# Mutating a nanobody against dipicolinate synthase subunit B

The target is dipicolinate synthase subunit B from Holdemania.

Target sequence: MKLLWGMCGSFCNHAAVIEQLTDMVQRWPVTMIVSENTAQLDTRFGTAKERLSQLERLTGKPVMTTLQEAERTGPIDHFDAMVIAPMTATELNKLALGIYDTPVTLAAKALLRNEKPLVLGIASNDFLGLSGANLLRLKQVRHLFFVPFGQDDYVRKPNSLVSDWRLIEATLQAALEDRQIQPLLLEGKGSQ

Starting nanobody, numbered sequentially along the chain: EVQLLESGGGLVQPGGSLRLSCAASGFTFKSYGMSWVRQAPGKGPEWVSGIWGGPDYTYYADSVKGRFTISRDNSKNTLYLQMNSLRAEDTAVYYCAKRFWDMSTGEWLYYRGQGTLVTVSS

Predicted starting complex, target first:
């Protein structure tokens, strides 16, 4: 299986997602594609240069960062599945509305058009807010599957949903059999 | 504890064939990519071939492509290297290697066995 992996700008979740990715890169070839913010922004969690270098060392492959590279995922580079984790509300809203102007959304379009499974690991403070309608819109799309998620702090961040990153691989395995792993909605957590 | 035991080395003539084996224990073998690394006398280590946890995903150094075949049997926790059309420059100690990712340094680290000697000579 050839796996495409999208990472969006939920920077506080990158370390936990990378932990899962370190196991999964040993089972299959993985190619990374990242959002513009992931490719360019230095944050308190690290520089963009170190982030991209780490992902390249981890996968042994260049990281896709541009629309030109993403355009190859349909006609030239063939992937058997795509994971987007972490996926921000911005990228999810674009995908739900048919706006494919980022590397991650353009590659996702190609995978869906080829009827390949697409696994979404969501993380945002807005998924029970304005982005909630788009989340539910995507739930109706064939070949789209979700990493189980819940409220990560229902006291302080009532609109926030975050995926359980430990369930990414299990979600992908079920998605390859055209099944949504259950339960999808996890018990919410109070304040820390 | 990770244990890797290479076997199947020996003396072979140029153009000959040899099959190396690596018995693995101390980890969930099927979940990990495996590699062969070789070290010729007086030289540094050279990566030869790798295989992901799935048996269909293999890759090779240019110097061995078309001559060597890596494979694995996950039911026996065993890694193989079939070496055909052997040349004098293939003479080396061959090591089976398992890698792991160090989250603190962002680098791959490797466990390897004691190795098995392959000598290609007339």
């Amino acid at each position: 299986m050839k796996l495409l992996w999208g990472m969006c700008g939920s920077f506080c979740n990158h370390a936990a997602v990378i932990e899962q990715l370190t196991d999964m890169v040993q089972r299959w070839p993985v190619t990374m594609i990242v959002s513009e913010n992931t490719a360019q922004l230095d944050t308190r969690f690290g520089t963009a240069k170190e982030r991209l270098s780490q992902l390249e060392r981890l996968t042994g492959k260049p990281v896709m960062t541009t629309l030109q590279e993403a355009e190859r995922t349909g006609p030239i580079d063939h992937f058997d599945a795509m994971v987007i984790a972490p996926m921000t509300a911005t990228e999810l809203n674009k995908l739900a509305l048919g706006i494919y102007d980022t590397p991650v959304t353009l590659a996702a379009k190609a995978l869906l058009r080829n009827e390949k499974p697409l696994v979404l690991g969501i993380a945002s403070n807005d998924f029970l807010g304005l982005s909630g309608a788009n989340l539910l819109r995507l739930k109706q799309v064939r070949h789209l599957f979700f990493v189980p998620f819940g409220q990560d702090d229902y006291v302080r961040k009532p609109n926030s949903l975050v995926s359980d990153w430990r369930l990414i691989e299990a979600t992908l395995q079920a998605a390859l059999e055209d099944r949504q792993i259950q339960p999808l909605l996890l018990e919410g957590k109070g304040s820390q | 504890e990770v244990q890797l035991l290479e076997s199947g080395g020996g003396l072979v003539q140029p153009g000959g064939s040899l099959r190396l084996s690596c018995a693995a224990s101390g980890f969930t073998f099927k979940s990990y990519g495996m590699s062969w690394v070789r070290q010729a006398p007086g030289k540094g280590p050279e990566w030869v071939s790798g295989i992901w946890g799935g048996p269909d995903y293999t890759y090779y150094a240019d110097s061995v492509k078309g001559r060597f075949t890596i494979s694995r049997d996950n039911s026996k926790n065993t890694l193989y290297l079939q070496m055909n059309s052997l040349r004098a420059e293939d003479t080396a100690v061959y090591y089976c290697a398992k890698r792991f990712w160090d989250m603190s340094t962002g680098e791959w680290l490797y466990y390897r066995g004691q190795g098995t000697l392959v000598t290609v000579s007339s």

All structures and binding effects here are predictions, and none has been measured.

## Gly33→Gln and Glu107→Trp

In silico, Gly33→Gln in CDR1 with Glu107→Trp in CDR3 should raise affinity for the target. Gln33 keeps glycine's backbone hydrogen bonds to target Gln26 and adds a side chain that rests against it. Trp107 still lies against target Arg57 but gives up glutamate's salt bridge. Binder Arg99 also gains hydrogen bonds to target Val25 and Gln26. A closer fit around Gln26 may outweigh the lost charge pair, though neither mutation is tested alone. This mutant becomes the current lead.

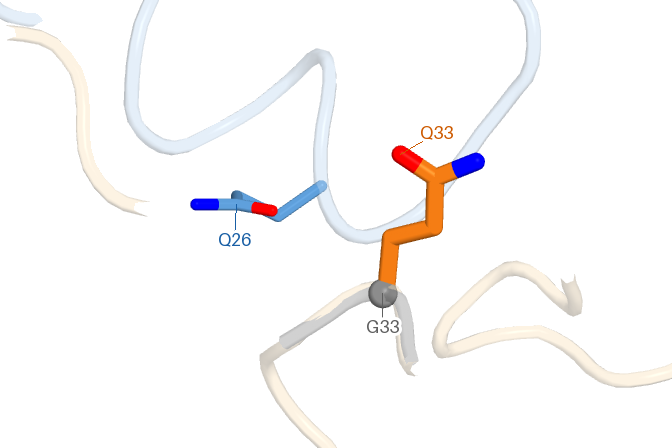
Gly33→Gln beside target Gln26, with the old residue in gray, the new side chain in orange and the target in blue. Each close-up shows one of several predicted models, with close polar atoms joined by dashes; the discussion ignores those that don't recur across predictions.

## Arg99→Ser and Trp107→Asp

With Arg99→Ser and Trp107→Asp applied in CDR3, predicted binding is greatly reduced. The mutant cannot be placed reliably on the target, so its contacts are unknown. Serine is probably too short to reach the target Val25 backbone as arginine does, and aspartate lacks the broad ring that covers target Arg57. Neither mutation is kept.

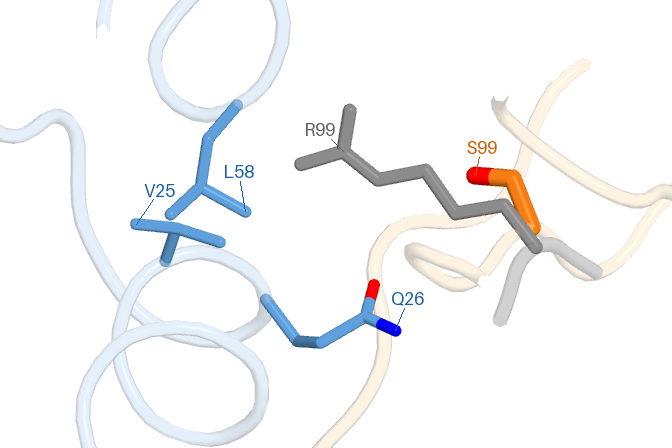
Arg99→Ser laid onto the earlier design's pose, with target Val25, Gln26 and Leu58.

## Tyr57→Ala and Arg99→Glu

For the modelled complex, Tyr57→Ala in CDR2 with Arg99→Glu is a strongly affinity-reducing change. No dependable binding geometry emerges. Alanine removes the ring that lies against target Met1, Lys2 and Pro29, while glutamate's side chain cannot donate hydrogen bonds as arginine's does. Either loss could contribute, and the current lead stands.

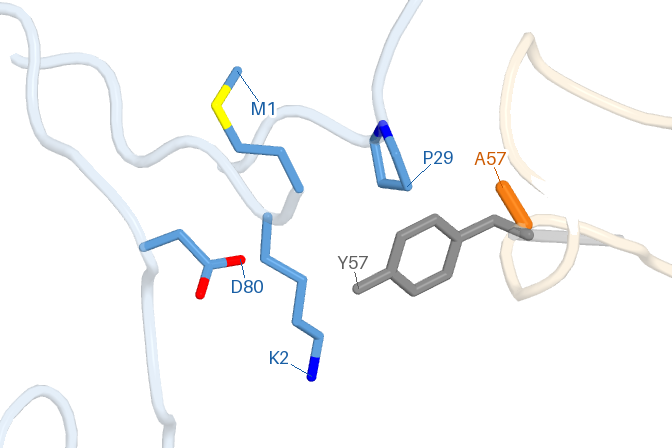
Tyr57→Ala laid onto the earlier design's pose, with target Met1, Lys2, Pro29 and Asp80.

## Ser31→Lys and Pro55→Ser

Ser31→Lys in CDR1 with Pro55→Ser in CDR2 is a predicted improvement on the current lead. Lys31 hydrogen-bonds to target Arg27 through its backbone, just as serine does, and binder position 55 has no steady contact before or after. Binder Met103 loses its contact with target Ile18. These contacts do not explain the gain, but both mutations are carried forward.

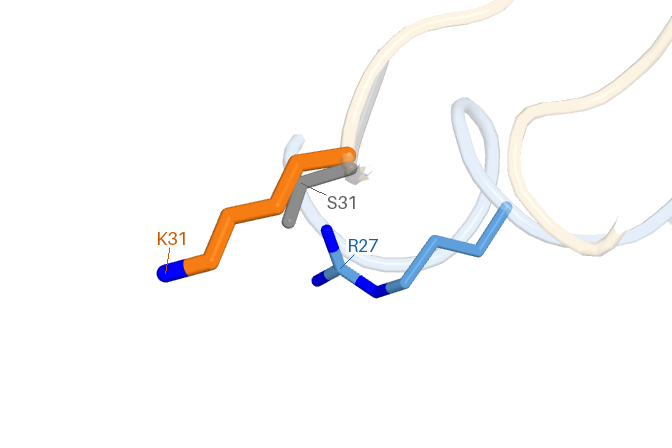
Ser31→Lys beside target Arg27.

## Gly54→Glu and Tyr57→Ala

Gly54→Glu and Tyr57→Ala in the binder's CDR2 are expected to lower affinity. Glu54 keeps the backbone hydrogen bond with target Arg27 and also leans against that residue. Ala57 reaches only target Pro29, losing Met1 and Lys2, and binder Arg99 loses its side-chain hydrogen bonds. These losses seem to outweigh new packing by binder Trp52, Ser55 and Met103, and the pair is dropped.

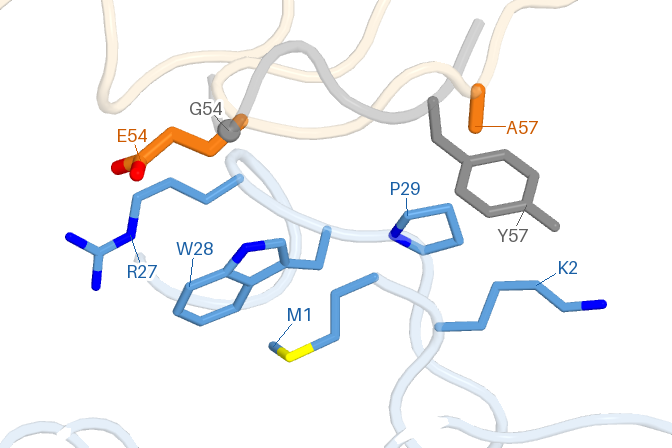
Gly54→Glu and Tyr57→Ala with target Met1, Lys2, Arg27, Trp28 and Pro29.

## Tyr57→Glu

Under Tyr57→Glu, computed affinity goes up. Glutamate stays against target Lys2 and Pro29 and trades tyrosine's packing against target Met1 for a hydrogen bond to its backbone. A carboxylate plausibly suits this spot, near the target's amino terminus and a lysine, although no salt bridge is seen. Because the mutation comes alone, the gain can be assigned to it, and Glu57 joins the current lead.

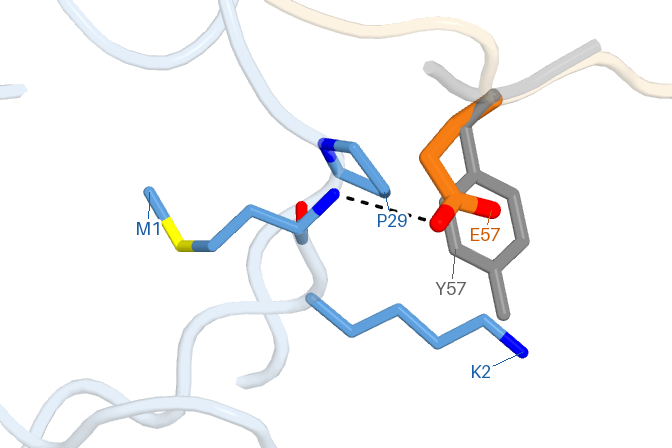
Tyr57→Glu with target Met1, Lys2 and Pro29.

## Gly53→Asn and Arg99→Gln

In silico, Gly53→Asn in CDR2 with Arg99→Gln should lower affinity sharply. The mutant's position on the target is uncertain. In the current lead, Gly53 bonds backbone to backbone with target Gln26, a close approach that asparagine might disturb. Glutamine at 99 can donate hydrogen bonds but has less reach than arginine. Both mutations are set aside.

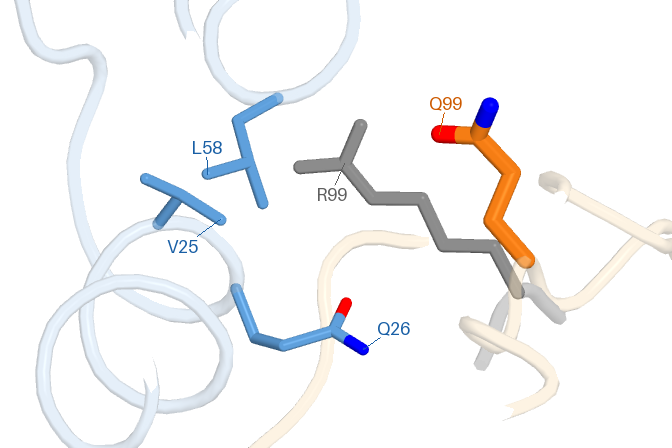
Arg99→Gln laid onto the earlier design's pose, with target Val25, Gln26 and Leu58.

## Ser55→Phe and Thr105→Pro

With Ser55→Phe in CDR2 and Thr105→Pro in CDR3, binding is predicted to be much weaker. No trustworthy complex is obtained, and the old contacts explain little: Ser55 only grazes target Met1 and Arg27 through Pro29, and Thr105 only brushes target Arg57. A bulky ring may crowd the interface, or proline may bend CDR3 out of shape. The current lead is unchanged.

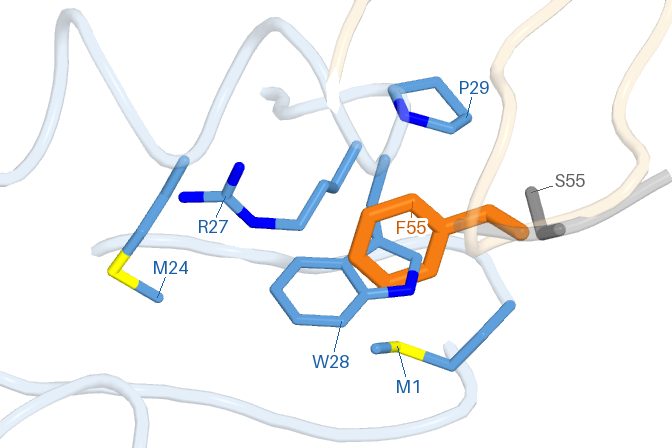
Ser55→Phe laid onto the earlier design's pose, with target Met1, Met24, Arg27, Trp28 and Pro29.

## Glu57→Ile and Arg99→Tyr

For the binder in its modelled complex, Glu57→Ile with Arg99→Tyr reduces affinity by a large margin. Nonpolar Ile57 still touches target Pro29 but loses the Met1 hydrogen bond and the Lys2 contact. Tyr99 retains only its backbone bond to target Gln26, and binder Gly54 loses its bond to target Trp28. Polar contacts disappear at both mutated sites, so the cost may be shared. Neither mutation is kept.

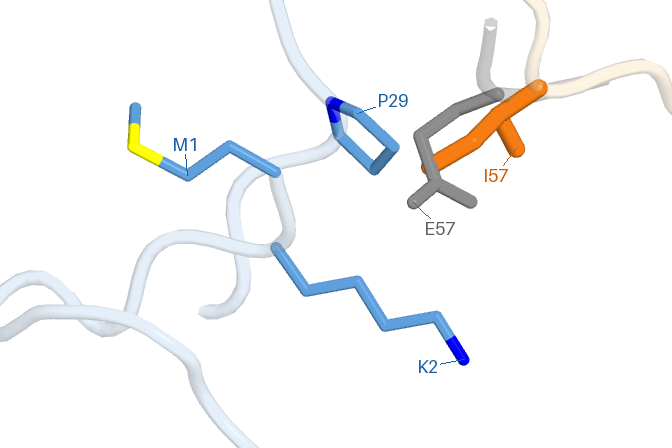
Glu57→Ile with target Met1, Lys2 and Pro29.

## Gly54→Leu and Trp101→Phe

Gly54→Leu in CDR2 with Trp101→Phe in CDR3 is a computed regression from the current lead. Leu54 rests against target Arg27 and Trp28 but loses glycine's hydrogen bond to Trp28. Trp101 spans target Thr22, Gln54, Arg57 and Leu58, all in helices, whereas the smaller phenylalanine reaches only Thr22 and Leu58. Binder Arg99 and Trp108 also lose hydrogen bonds, which new ones from Gly53 and Ser55 apparently do not offset. The pair is dropped.

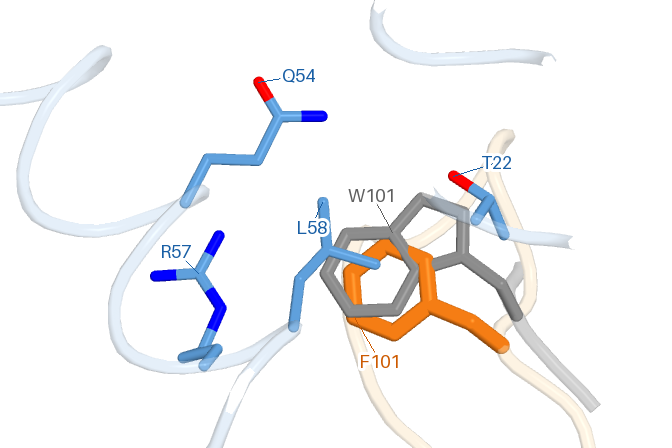
Trp101→Phe with target Thr22, Gln54, Arg57 and Leu58.

## Trp52→Met and Gly54→Glu

Trp52→Met and Gly54→Glu in the binder's CDR2 are expected to lower affinity. Trp52 both covers target Arg27 through Pro29 and hydrogen-bonds to the backbone of target Val25 and Trp28. Methionine lies along target Gln26 through Trp28 without those bonds. Glu54 gains packing against Arg27 but loses the bond to Trp28, and binder Arg99 sheds part of its network. Packing seems a poor exchange for hydrogen bonds here, and the current lead stays.

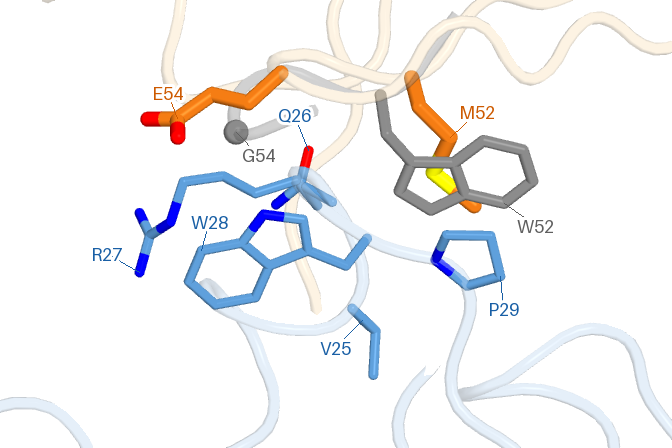
Trp52→Met and Gly54→Glu with target Val25 through Pro29.

## Tyr32→Lys and Trp52→Asn

Under Tyr32→Lys in CDR1 and Trp52→Asn, predicted affinity falls steeply. Lys32 exchanges tyrosine's contact with target Gln26 for a salt bridge to target Asp23. Asn52 touches target Gln26 and Arg27 but makes none of tryptophan's hydrogen bonds, and binder Gly54 loses its backbone bonds too. The new salt bridge appears unable to make up for a loosened CDR2, so the mutant is not retained.

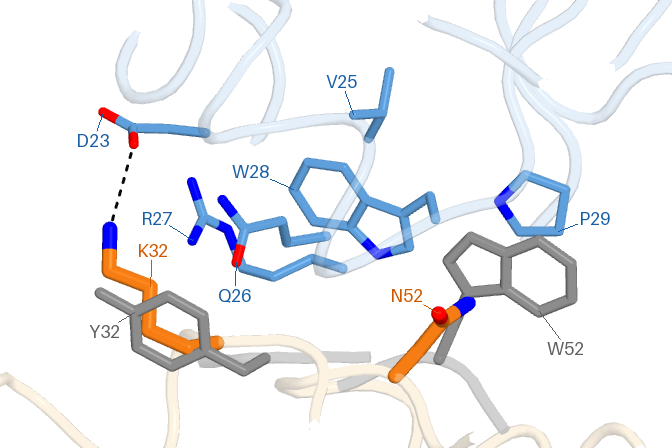
Trp52→Asn and Tyr32→Lys with target Asp23 and Val25 through Pro29.

## Tyr32→Val and Gly53→Asp

In silico, Tyr32→Val with Gly53→Asp should lower affinity greatly. The short valine scarcely reaches target Gln26. Asp53 keeps its backbone bond to Gln26 and adds packing and a salt bridge with target Arg27, but binder Lys31, Gln33 and Gly54 all lose backbone hydrogen bonding. An attractive new contact may thus come at its neighbours' expense, though either mutation could be responsible. Both are discarded.

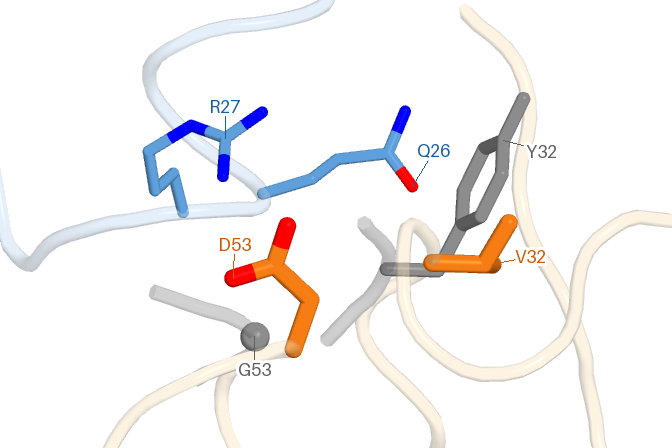
Gly53→Asp and Tyr32→Val with target Gln26 and Arg27.

## Arg99→Phe

With Arg99→Phe applied, modelled binding is severely reduced. Phenylalanine keeps the backbone hydrogen bond to target Gln26, but its ring cannot replace arginine's side-chain bonds to Gln26 and the Val25 backbone. No other contacts change, so this mutant isolates the value of arginine here. A need for a long hydrogen-bond donor would also fit the serine, glutamate, glutamine and tyrosine mutants. Arg99 stays.

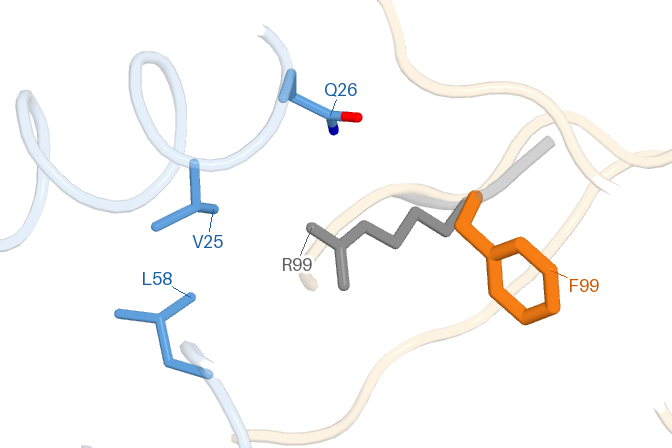
Arg99→Phe with target Val25, Gln26 and Leu58.

## Trp52→Leu and Ser55→Gln

For the predicted complex, Trp52→Leu with Ser55→Gln is a roughly affinity-neutral change. Leu52 stays against target Trp28 and Pro29 without tryptophan's hydrogen bonds, and binder Gly54 loses its bonds as well. Gln55, longer than serine, now touches target Met1 and bonds to the backbone of Met1 and Arg27. It may compensate for the losses, but neither mutation is tested alone. The current lead is retained.

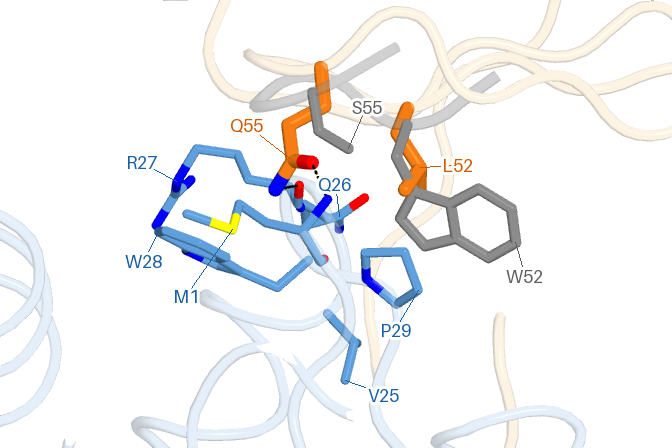
Trp52→Leu and Ser55→Gln with target Met1 and Val25 through Pro29.

## Lys31→Asn and Trp101→Phe

Lys31→Asn with Trp101→Phe is a predicted step back from the current lead. Asn31 preserves the backbone bond to target Arg27. Phe101 loses contact with target Arg57, and binder Trp108 loses its bond to the target Leu58 backbone. Both mutants carrying Phe101 show these losses, which suggests that the larger ring matters, although each has a second mutation. The pair is not kept.

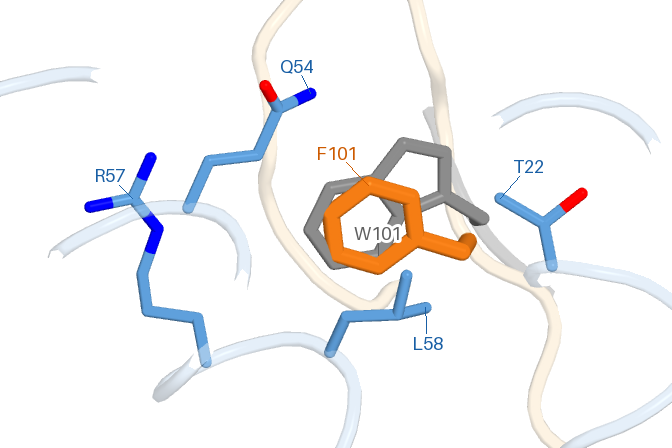
Trp101→Phe with target Thr22, Gln54, Arg57 and Leu58.

## Gly53→Ser and Trp107→Tyr

Gly53→Ser and Trp107→Tyr in the binder are expected to leave affinity about the same. Ser53 keeps the backbone bond with target Gln26 and adds one through its hydroxyl, while Tyr107 lies against target Arg57 as tryptophan does. Binder Ser55 gains a bond to the target Met1 backbone. These conservative swaps seem tolerated, but the extra bonds bring no clear gain, and the current lead stands.

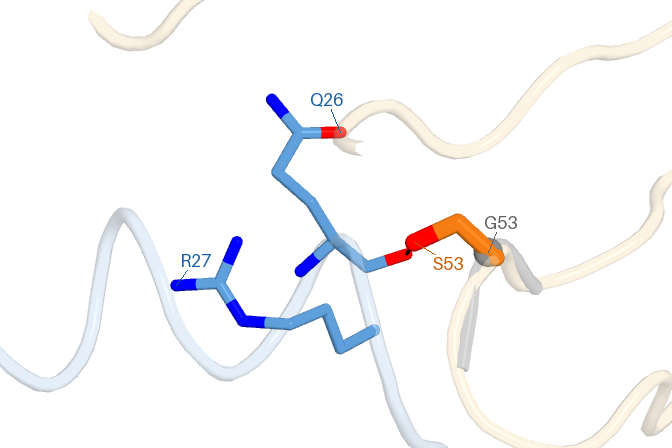
Gly53→Ser with target Gln26 and Arg27.

## What this target wants from a binder

The best design overall carries Ser31→Lys, Gly33→Gln, Pro55→Ser, Tyr57→Glu and Glu107→Trp. It is predicted to bind far better than the starting nanobody, and its interface is modelled with confidence.

Final sequence: EVQLLESGGGLVQPGGSLRLSCAASGFTFKKYQMSWVRQAPGKGPEWVSGIWGGSDETYYADSVKGRFTISRDNSKNTLYLQMNSLRAEDTAVYYCAKRFWDMSTGWWLYYRGQGTLVTVSS

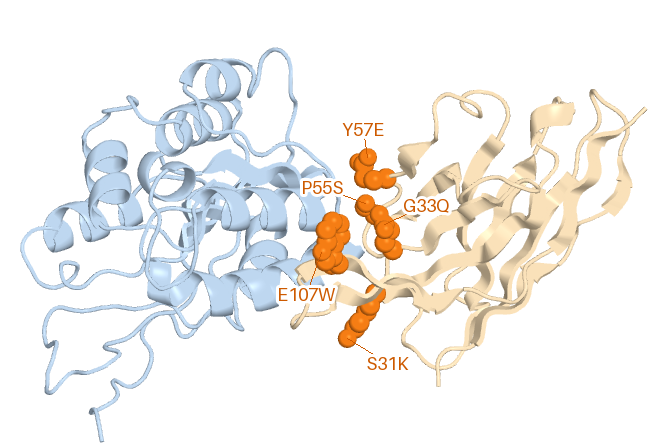
The whole final complex, with the target in pale blue, the binder in pale orange and the side chains that differ from the start as orange spheres.

The predictions favor a binder that hydrogen-bonds along target Val25 through Trp28, where a helix gives way to a loop. Arginine at binder position 99 is the clearest preference, since every mutant replacing it fares far worse. Binder Tyr32 and Gln33 rest against target Gln26, while positions 31, 33, 53 and 54 bond through their backbones. Small residues appear safest in that part of CDR2: glycine or serine at 53, and glycine at 54. Tryptophan at 52 supplies both packing and hydrogen bonds, and the only replacement that matches it is leucine accompanied by Gln55.

Around this core, the predictions favor glutamate at binder position 57, facing target Met1 and Lys2, and large aromatic side chains in CDR3. Binder Trp101 and Trp108 cover the helical surface around target Leu58, and tryptophan or tyrosine at 107 lies against target Arg57.

The predictions argue against shrinking Trp101, putting alanine or isoleucine at binder position 57, combining Phe55 with Pro105, and gaining salt bridges at the cost of backbone hydrogen bonds. These cautions rest on paired mutations, so they are less certain than the preferences for Arg99 and Glu57.